Designing a nanobody against ribosomal protein bL21

How does a binder grip a surface where small hydrophobic side chains lie among glycines, acids and exposed backbone? Covering the nonpolar parts is generally favorable, but every polar group that loses its water in the process needs a new partner. This is the problem posed by a patch of strands and loops on bL21, a protein of the bacterial large ribosomal subunit.

Our target has this sequence: MFAIIETGGKQYRVQEGQQFKVALMDAEPGSEVSLDRVLMVGQGEDVSVGRPVLDGAAVACEVVAHGRDRKIIVFKKKRRKDYRKKQGHRQDFTALKVKSIQV

The nanobody we start from is: QVQLVESGGGLVQAGGTLKLSCAASGSSISDYTMAWYRQAPGKQRELVASIFKDGSTLYADSVKGRFTISKDNAENTLYLRMNSLKPEDTAVYYCKAARTERGPRHVYWGQGTQVTVSS

Backbone model:
Amino acid sequence: MFAIIETGGKQYRVQEGQQFKVALMDAEPGSEVSLDRVLMVGQGEDVSVGRPVLDGAAVACEVVAHGRDRKIIVFKKKRRKDYRKKQGHRQDFTALKVKSIQV
Amino acid sequence: QVQLVESGGGLVQAGGTLKLSCAASGSSISDYTMAWYRQAPGKQRELVASIFKDGSTLYADSVKGRFTISKDNAENTLYLRMNSLKPEDTAVYYCKAARTERGPRHVYWGQGTQVTVSS
């Protein structure tokens, strides 16, 4: 079984047990989050498509970790603002693991 | 809110047939995505079949071709017809109703009905 979900303005194809990265969420690692904008669910040859979402469907995820796409640049100044002065664009993310697709 | 009461479970020989019913009250099932789940001893609760508001259905691979989910909006009742039952189908079967109102998702469960399939 797979689902197409929408979160943070992006779409993801997910299956049970899969990990994927989303925009940083305010959730503790080890906690559960529920993603309820499910656009489509497929099982074998069966497909159900939302208009725009499948009402009542959700994907339960475990929060695995938070992270960044790039390493932190070596500190060169005392002021935090100068230290963090855009040494490359940074996007924080949350890693999620799909626990179940609930339909 | 909706209240769900399952019935129709029991003891049946392998190869037999059962029909489960889930009577709903408080709201119309036409407003919900409806599903059957089951939980065997020592296992996690798992999807058996789902029927969406548009009438489309999904089945777990283990039951496809043997089980049929259906609903009767006039009787406000969800059904599961189970043919060719196997000992592996032994579980408590739960009716589920779900909808996403504006904002929050709401999920309601019945109390469950036991199905036991003997060898």

Both chains are numbered sequentially, without an antibody numbering scheme. Nothing here is measured: the structures and the effects on binding are a prediction model's presumably sensible guesses.

At the outset, all three CDRs and several framework residues touch the target. Each candidate carries one mutation in the parent, meaning the best design so far, and only a predicted gain is carried forward.

We begin with T33->I in CDR1, where the threonine hydrogen bonds to the backbone of target D55. Computed binding goes up, and this becomes the parent. The isoleucine lies against the target loop from L54 to A57, and binder K96 gains a hydrogen bond to the backbone of target V103. Covering the loop seems to be worth more than the bond given up.

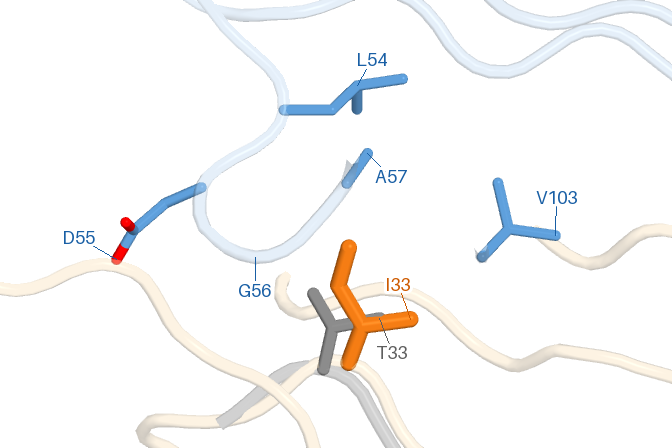
T33->I, with the old side chain in gray, the new one in orange, and target L54, D55, G56, A57 and V103 in blue. These views use one predicted model apiece and draw its polar contacts as dashes; the text counts only contacts that most of the models share.

In CDR3, A98->S changes an alanine resting on target G56. The mutation is predicted to be tolerated, with no real gain, so the parent stays. Serine keeps the contact and bonds to that glycine's backbone, which may only repay the cost of taking its hydroxyl out of water.

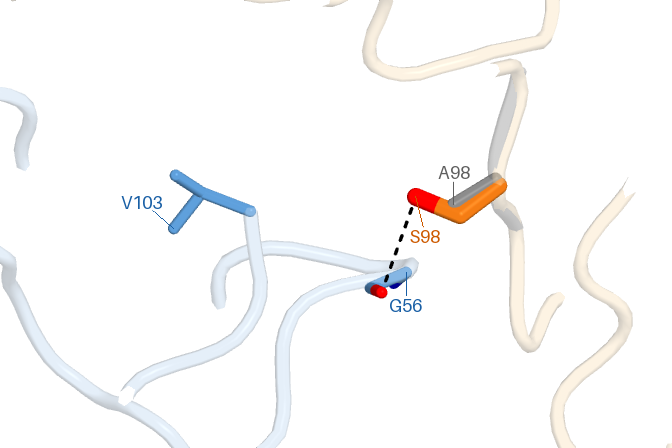
A98->S beside target G56 and V103.

T100->Y replaces a CDR3 residue that hydrogen bonds to target D55 through its own backbone and also bonds to the backbone of target G56. The predicted loss is large. Tyrosine finds no steady partner, the nanobody shifts, and binder I33 leaves target L54 and D55. The ring is probably too big for so close an approach.

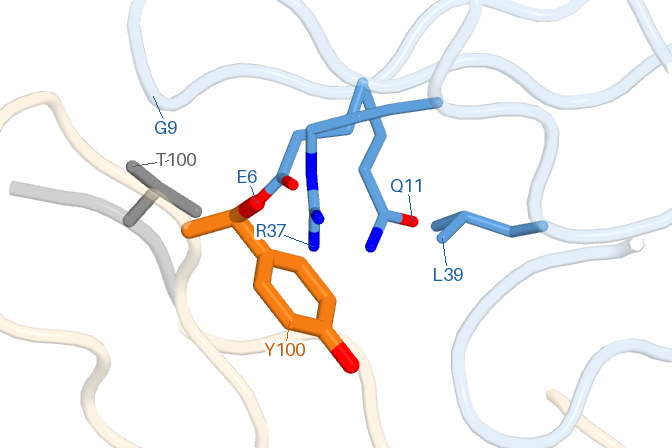
T100->Y, with the parent laid onto the new pose, near target E6, G9, Q11, R37 and L39.

I33->N puts an amide where isoleucine covers target L54 through A57. Computed binding falls steeply. Asparagine bonds to the backbone of target D55, as threonine did, and the packing is gone. Both polar residues trail isoleucine, suggesting that nonpolar contact is what counts here.

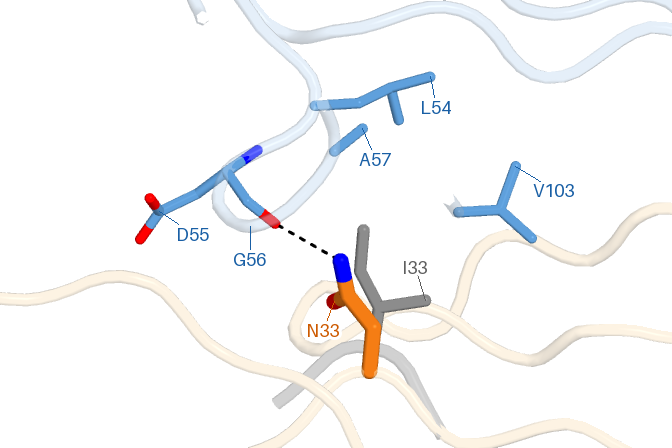
I33->N with target L54 through A57 and V103.

In CDR2, F52->Y adds a hydroxyl to a ring that touches target S48, L54 and V103. This is predicted to be very damaging. Tyrosine keeps the first two contacts but loses target V103, as does binder K96. The hydroxyl may force the ring to sit differently.

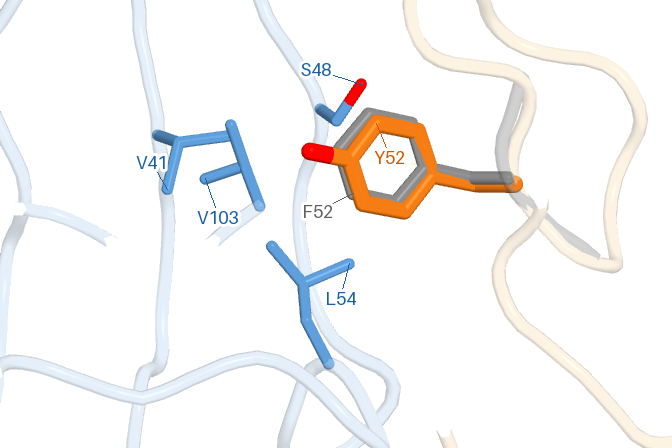
F52->Y among target V41, S48, L54 and V103.

K96->T shortens the CDR3 lysine that bonds to the backbone of target V103. We see a large predicted loss, and the nanobody can no longer be placed reliably. That valine ends the target chain, so the lysine's positive charge plausibly pairs with its terminal carboxylate, which a short, neutral threonine cannot do.

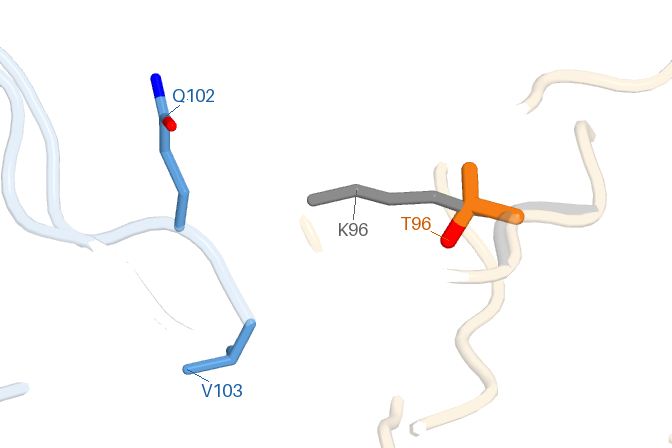
K96->T, laid onto the parent's pose, with target Q102 and V103.

F52->L swaps the ring lying against target S48, L54 and V103 for a smaller aliphatic group. Computed binding goes down sharply. Leucine, like tyrosine, holds target S48 and L54 but misses V103, and binder I33 slips off target L54. Apparently the shape of phenylalanine matters as well as its hydrophobicity.

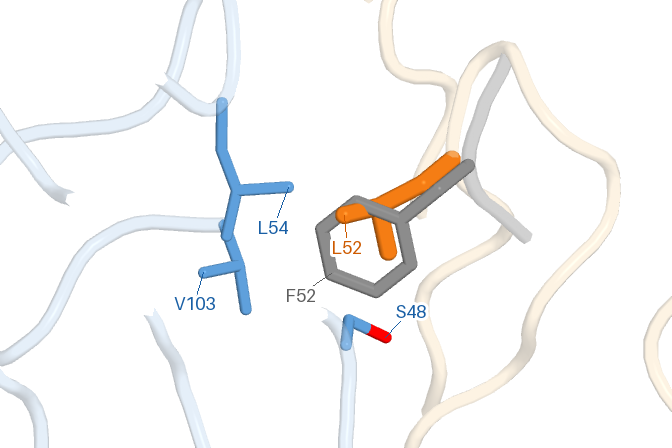
F52->L next to target S48, L54 and V103.

S50->L enlarges a CDR2 serine that only grazes target V103. The mutation is predicted to be advantageous, and it joins I33 in the parent. Leucine packs against that valine and the nanobody shifts. Binder I33 trades target L54 and D55 for V103, binder L47 reaches target Q43, and binder F52 reaches target V41. A hydrophobic cluster around the terminal valine seems to outweigh the hydrogen bond to it that binder Y37 loses.

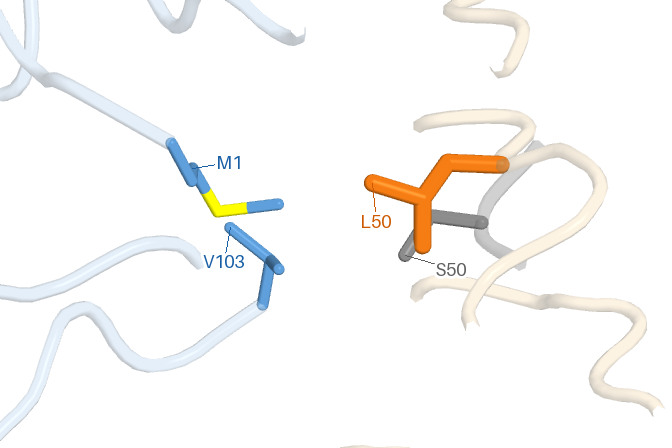
S50->L with target M1 and V103.

K96->V sets a hydrophobic residue in place of the lysine, which still bonds to the backbone of target V103. The result is a heavy predicted loss, with no dependable model of the complex. Since threonine and valine both fare badly, the likely requirement is lysine's reach, its charge, or both.

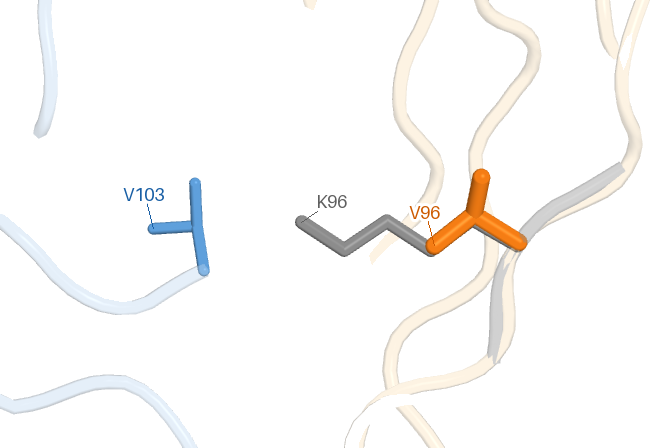
K96->V, laid onto the parent's pose, beside target V103.

L58->D alters a CDR2 leucine that spreads across target V41, G42, Q43, D46, V47 and S48. Computed binding drops far below the parent's, and the binding mode becomes uncertain. Aspartate would presumably sacrifice the packing while bringing a negative charge close to target D46.

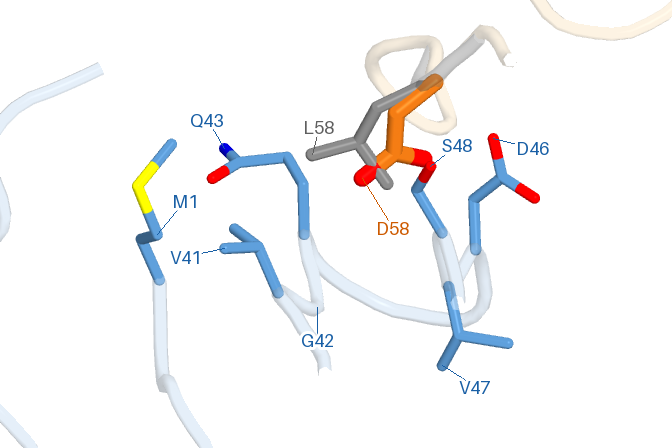
L58->D, laid onto the parent's pose, with target V41 through Q43 and D46 through S48.

L58->K offers the opposite charge to the same stretch of target. It is predicted to be severely damaging, again without a trustworthy placement. Repulsion from target D46 cannot explain both results, so this position probably needs an uncharged group that packs well.

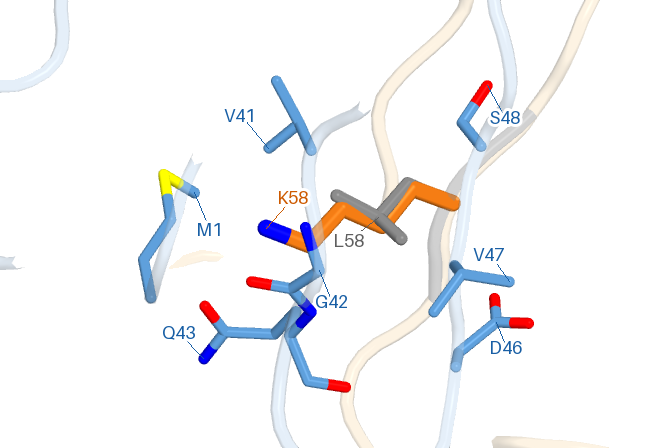
L58->K, laid onto the parent's pose, with target V41 through Q43 and D46 through S48.

P104->I changes a CDR3 proline that has no lasting contact with the target. Here we get a predicted gain, and the parent now carries I33, L50 and I104. The isoleucine has no steady target partner either, but binder T100 gains a backbone-to-backbone hydrogen bond with target G56 and a hydrogen bond to target Q102. Removing proline's constraint may let the loop settle differently, though the contacts don't establish that.

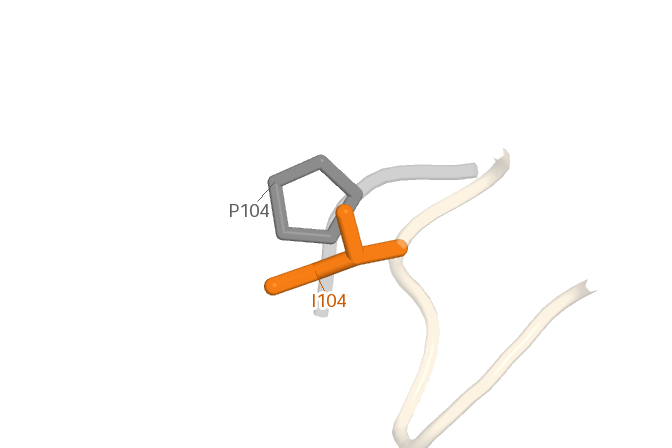
P104->I, with no target residue close enough to be drawn.

A98->S comes up again in this parent, where the alanine just brushes target V103. Computed binding is essentially unchanged, and alanine stays. Serine now bonds to that valine's backbone, but once more a bond to the target may simply replace one to water.

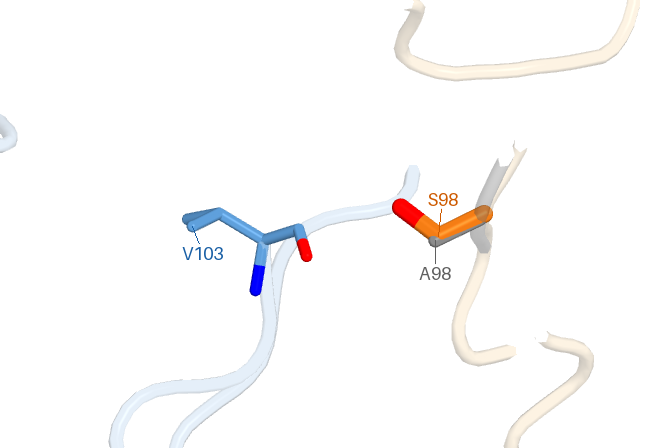
A98->S next to target V103.

S56->V puts a branched side chain on a CDR2 position that lightly touches target S48, V49 and L54. A large predicted loss follows. Valine packs against target V47 and S48, but the nanobody moves, and binder L47, K53 and L58 lose their packing with target Q43, D55 and V41, respectively. The new contacts seem a poor exchange for the old arrangement.

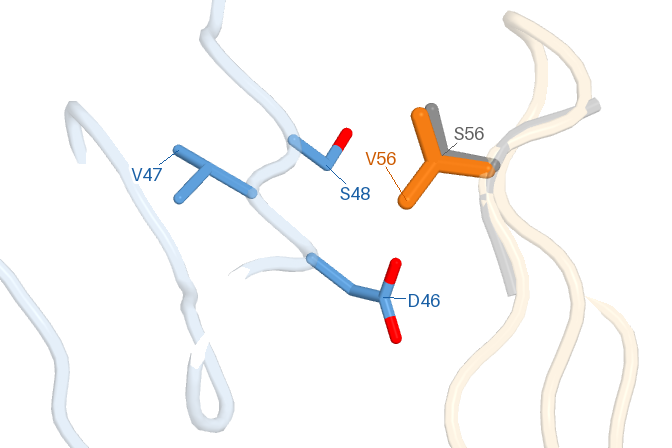
S56->V, with the parent laid onto the new pose, beside target D46, V47 and S48.

S56->R replaces the same lightly engaged serine with a long cation. Computed binding plunges, and no convincing complex emerges. Crowding is a possible cause, perhaps with repulsion from target R51.

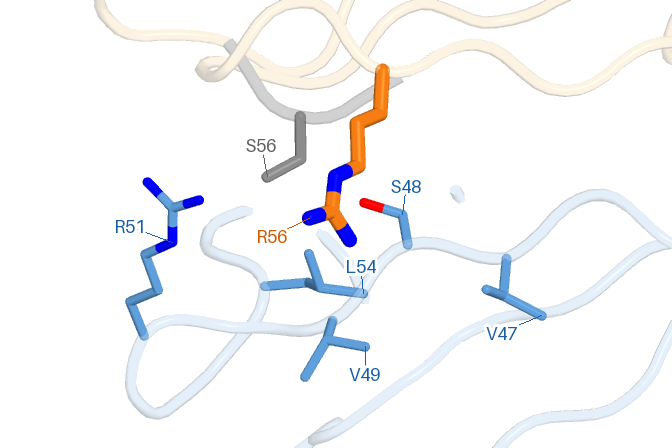
S56->R with target V47, S48, V49, R51 and L54.

S56->L tries a leucine where serine skims target S48, V49 and L54. This is predicted to be strongly damaging. Leucine makes only glancing contacts, while binder L58 loses target S48 and binder T100 loses its backbone bond with target G56. Three larger residues all do poorly, which suggests that serine's small size is useful.

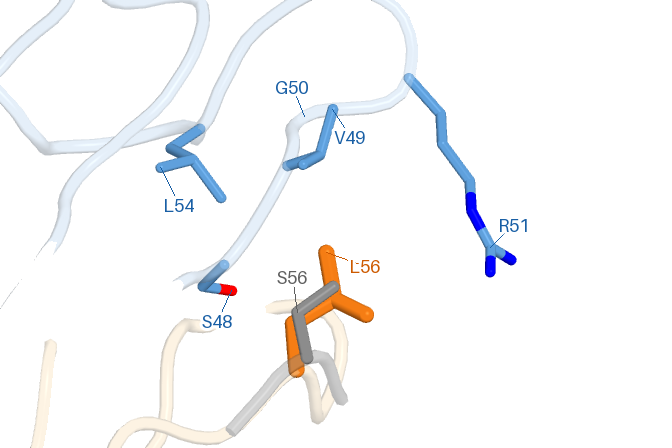
S56->L near target S48 through R51 and L54.

In CDR3, R99->K exchanges cations at a position in marginal contact with target G56. Computed binding holds level, and the parent is kept. Lysine's contact is just as faint, so there is probably little at stake between the two.

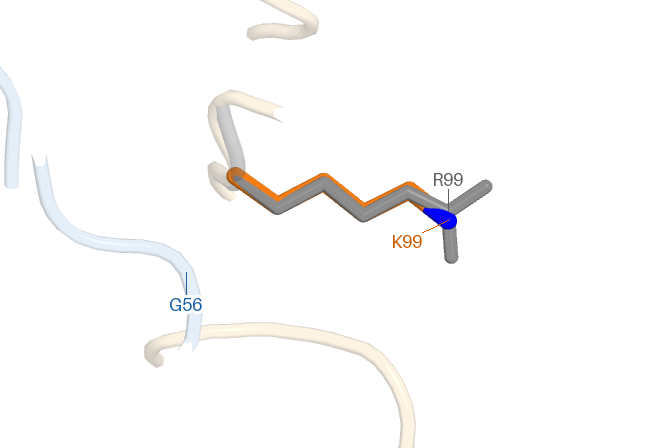
R99->K beside target G56.

Y59->L removes a ring from a CDR2 residue whose backbone bonds to target D46. The prediction is neutral, and tyrosine remains in the parent. Leucine makes the same bond, as we might expect when the main chain does the work.

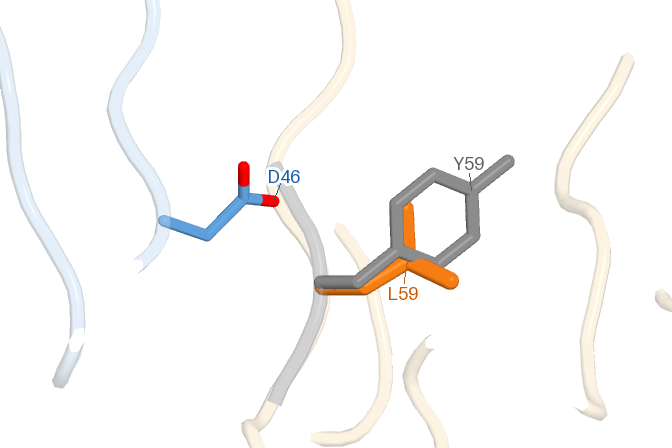
Y59->L beside target D46.

A98->W puts an indole where alanine has only slight contact with target V103. Computed binding goes down a long way. Tryptophan touches target G56, A57, Q102 and V103 and bonds to that valine's backbone, yet binder L47 loses target Q43 and binder L58 loses target V41 and S48. Its bulk may pry open the other side of the interface.

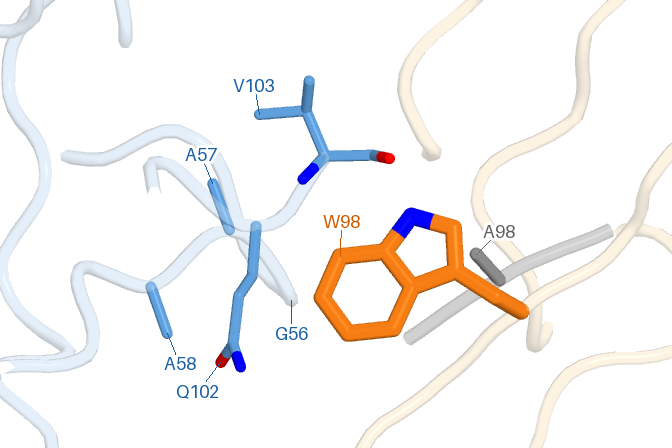
A98->W among target G56, A57, A58, Q102 and V103.

The best design overall is T33->I + S50->L + P104->I, with a large predicted gain over the start and a confidently modelled interface.

Its sequence is: QVQLVESGGGLVQAGGTLKLSCAASGSSISDYIMAWYRQAPGKQRELVALIFKDGSTLYADSVKGRFTISKDNAENTLYLRMNSLKPEDTAVYYCKAARTERGIRHVYWGQGTQVTVSS

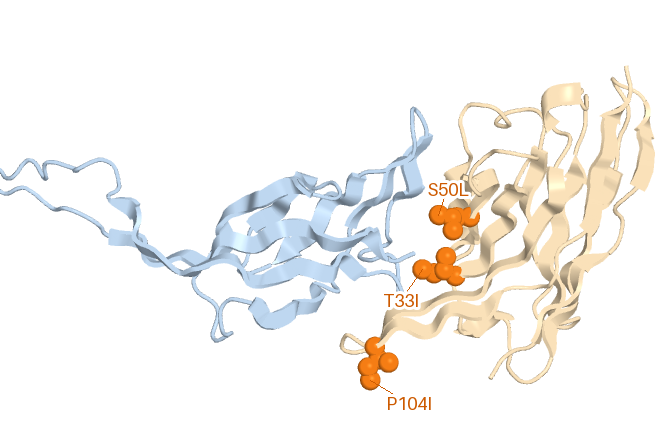
The final complex, with the target in pale blue, the binder in pale orange, and binder I33, L50 and I104 as orange spheres.

So what does this target want? The predictions favor surrounding its terminal V103 with hydrophobic side chains: isoleucine at binder position 33, leucine at 50 and phenylalanine at 52, with binder K96 reaching the valine's backbone. They also favor binder L58 lying across the target strands around V41 and S48. Polar contacts complete the modelled interface, with binder T100 bonding to target G56 and Q102, apparently helped by isoleucine in place of proline at binder position 104. Binder K53 and K64 form salt bridges with target D55 and D46, though no candidate tests their worth.

On the binder, the predictions argue against polar residues at 33, either charge at 58, tyrosine or leucine at 52, and a short, neutral side chain at 96. They favor keeping positions 56, 98 and 100 small, since added bulk there appears to cost more across the interface than it earns locally.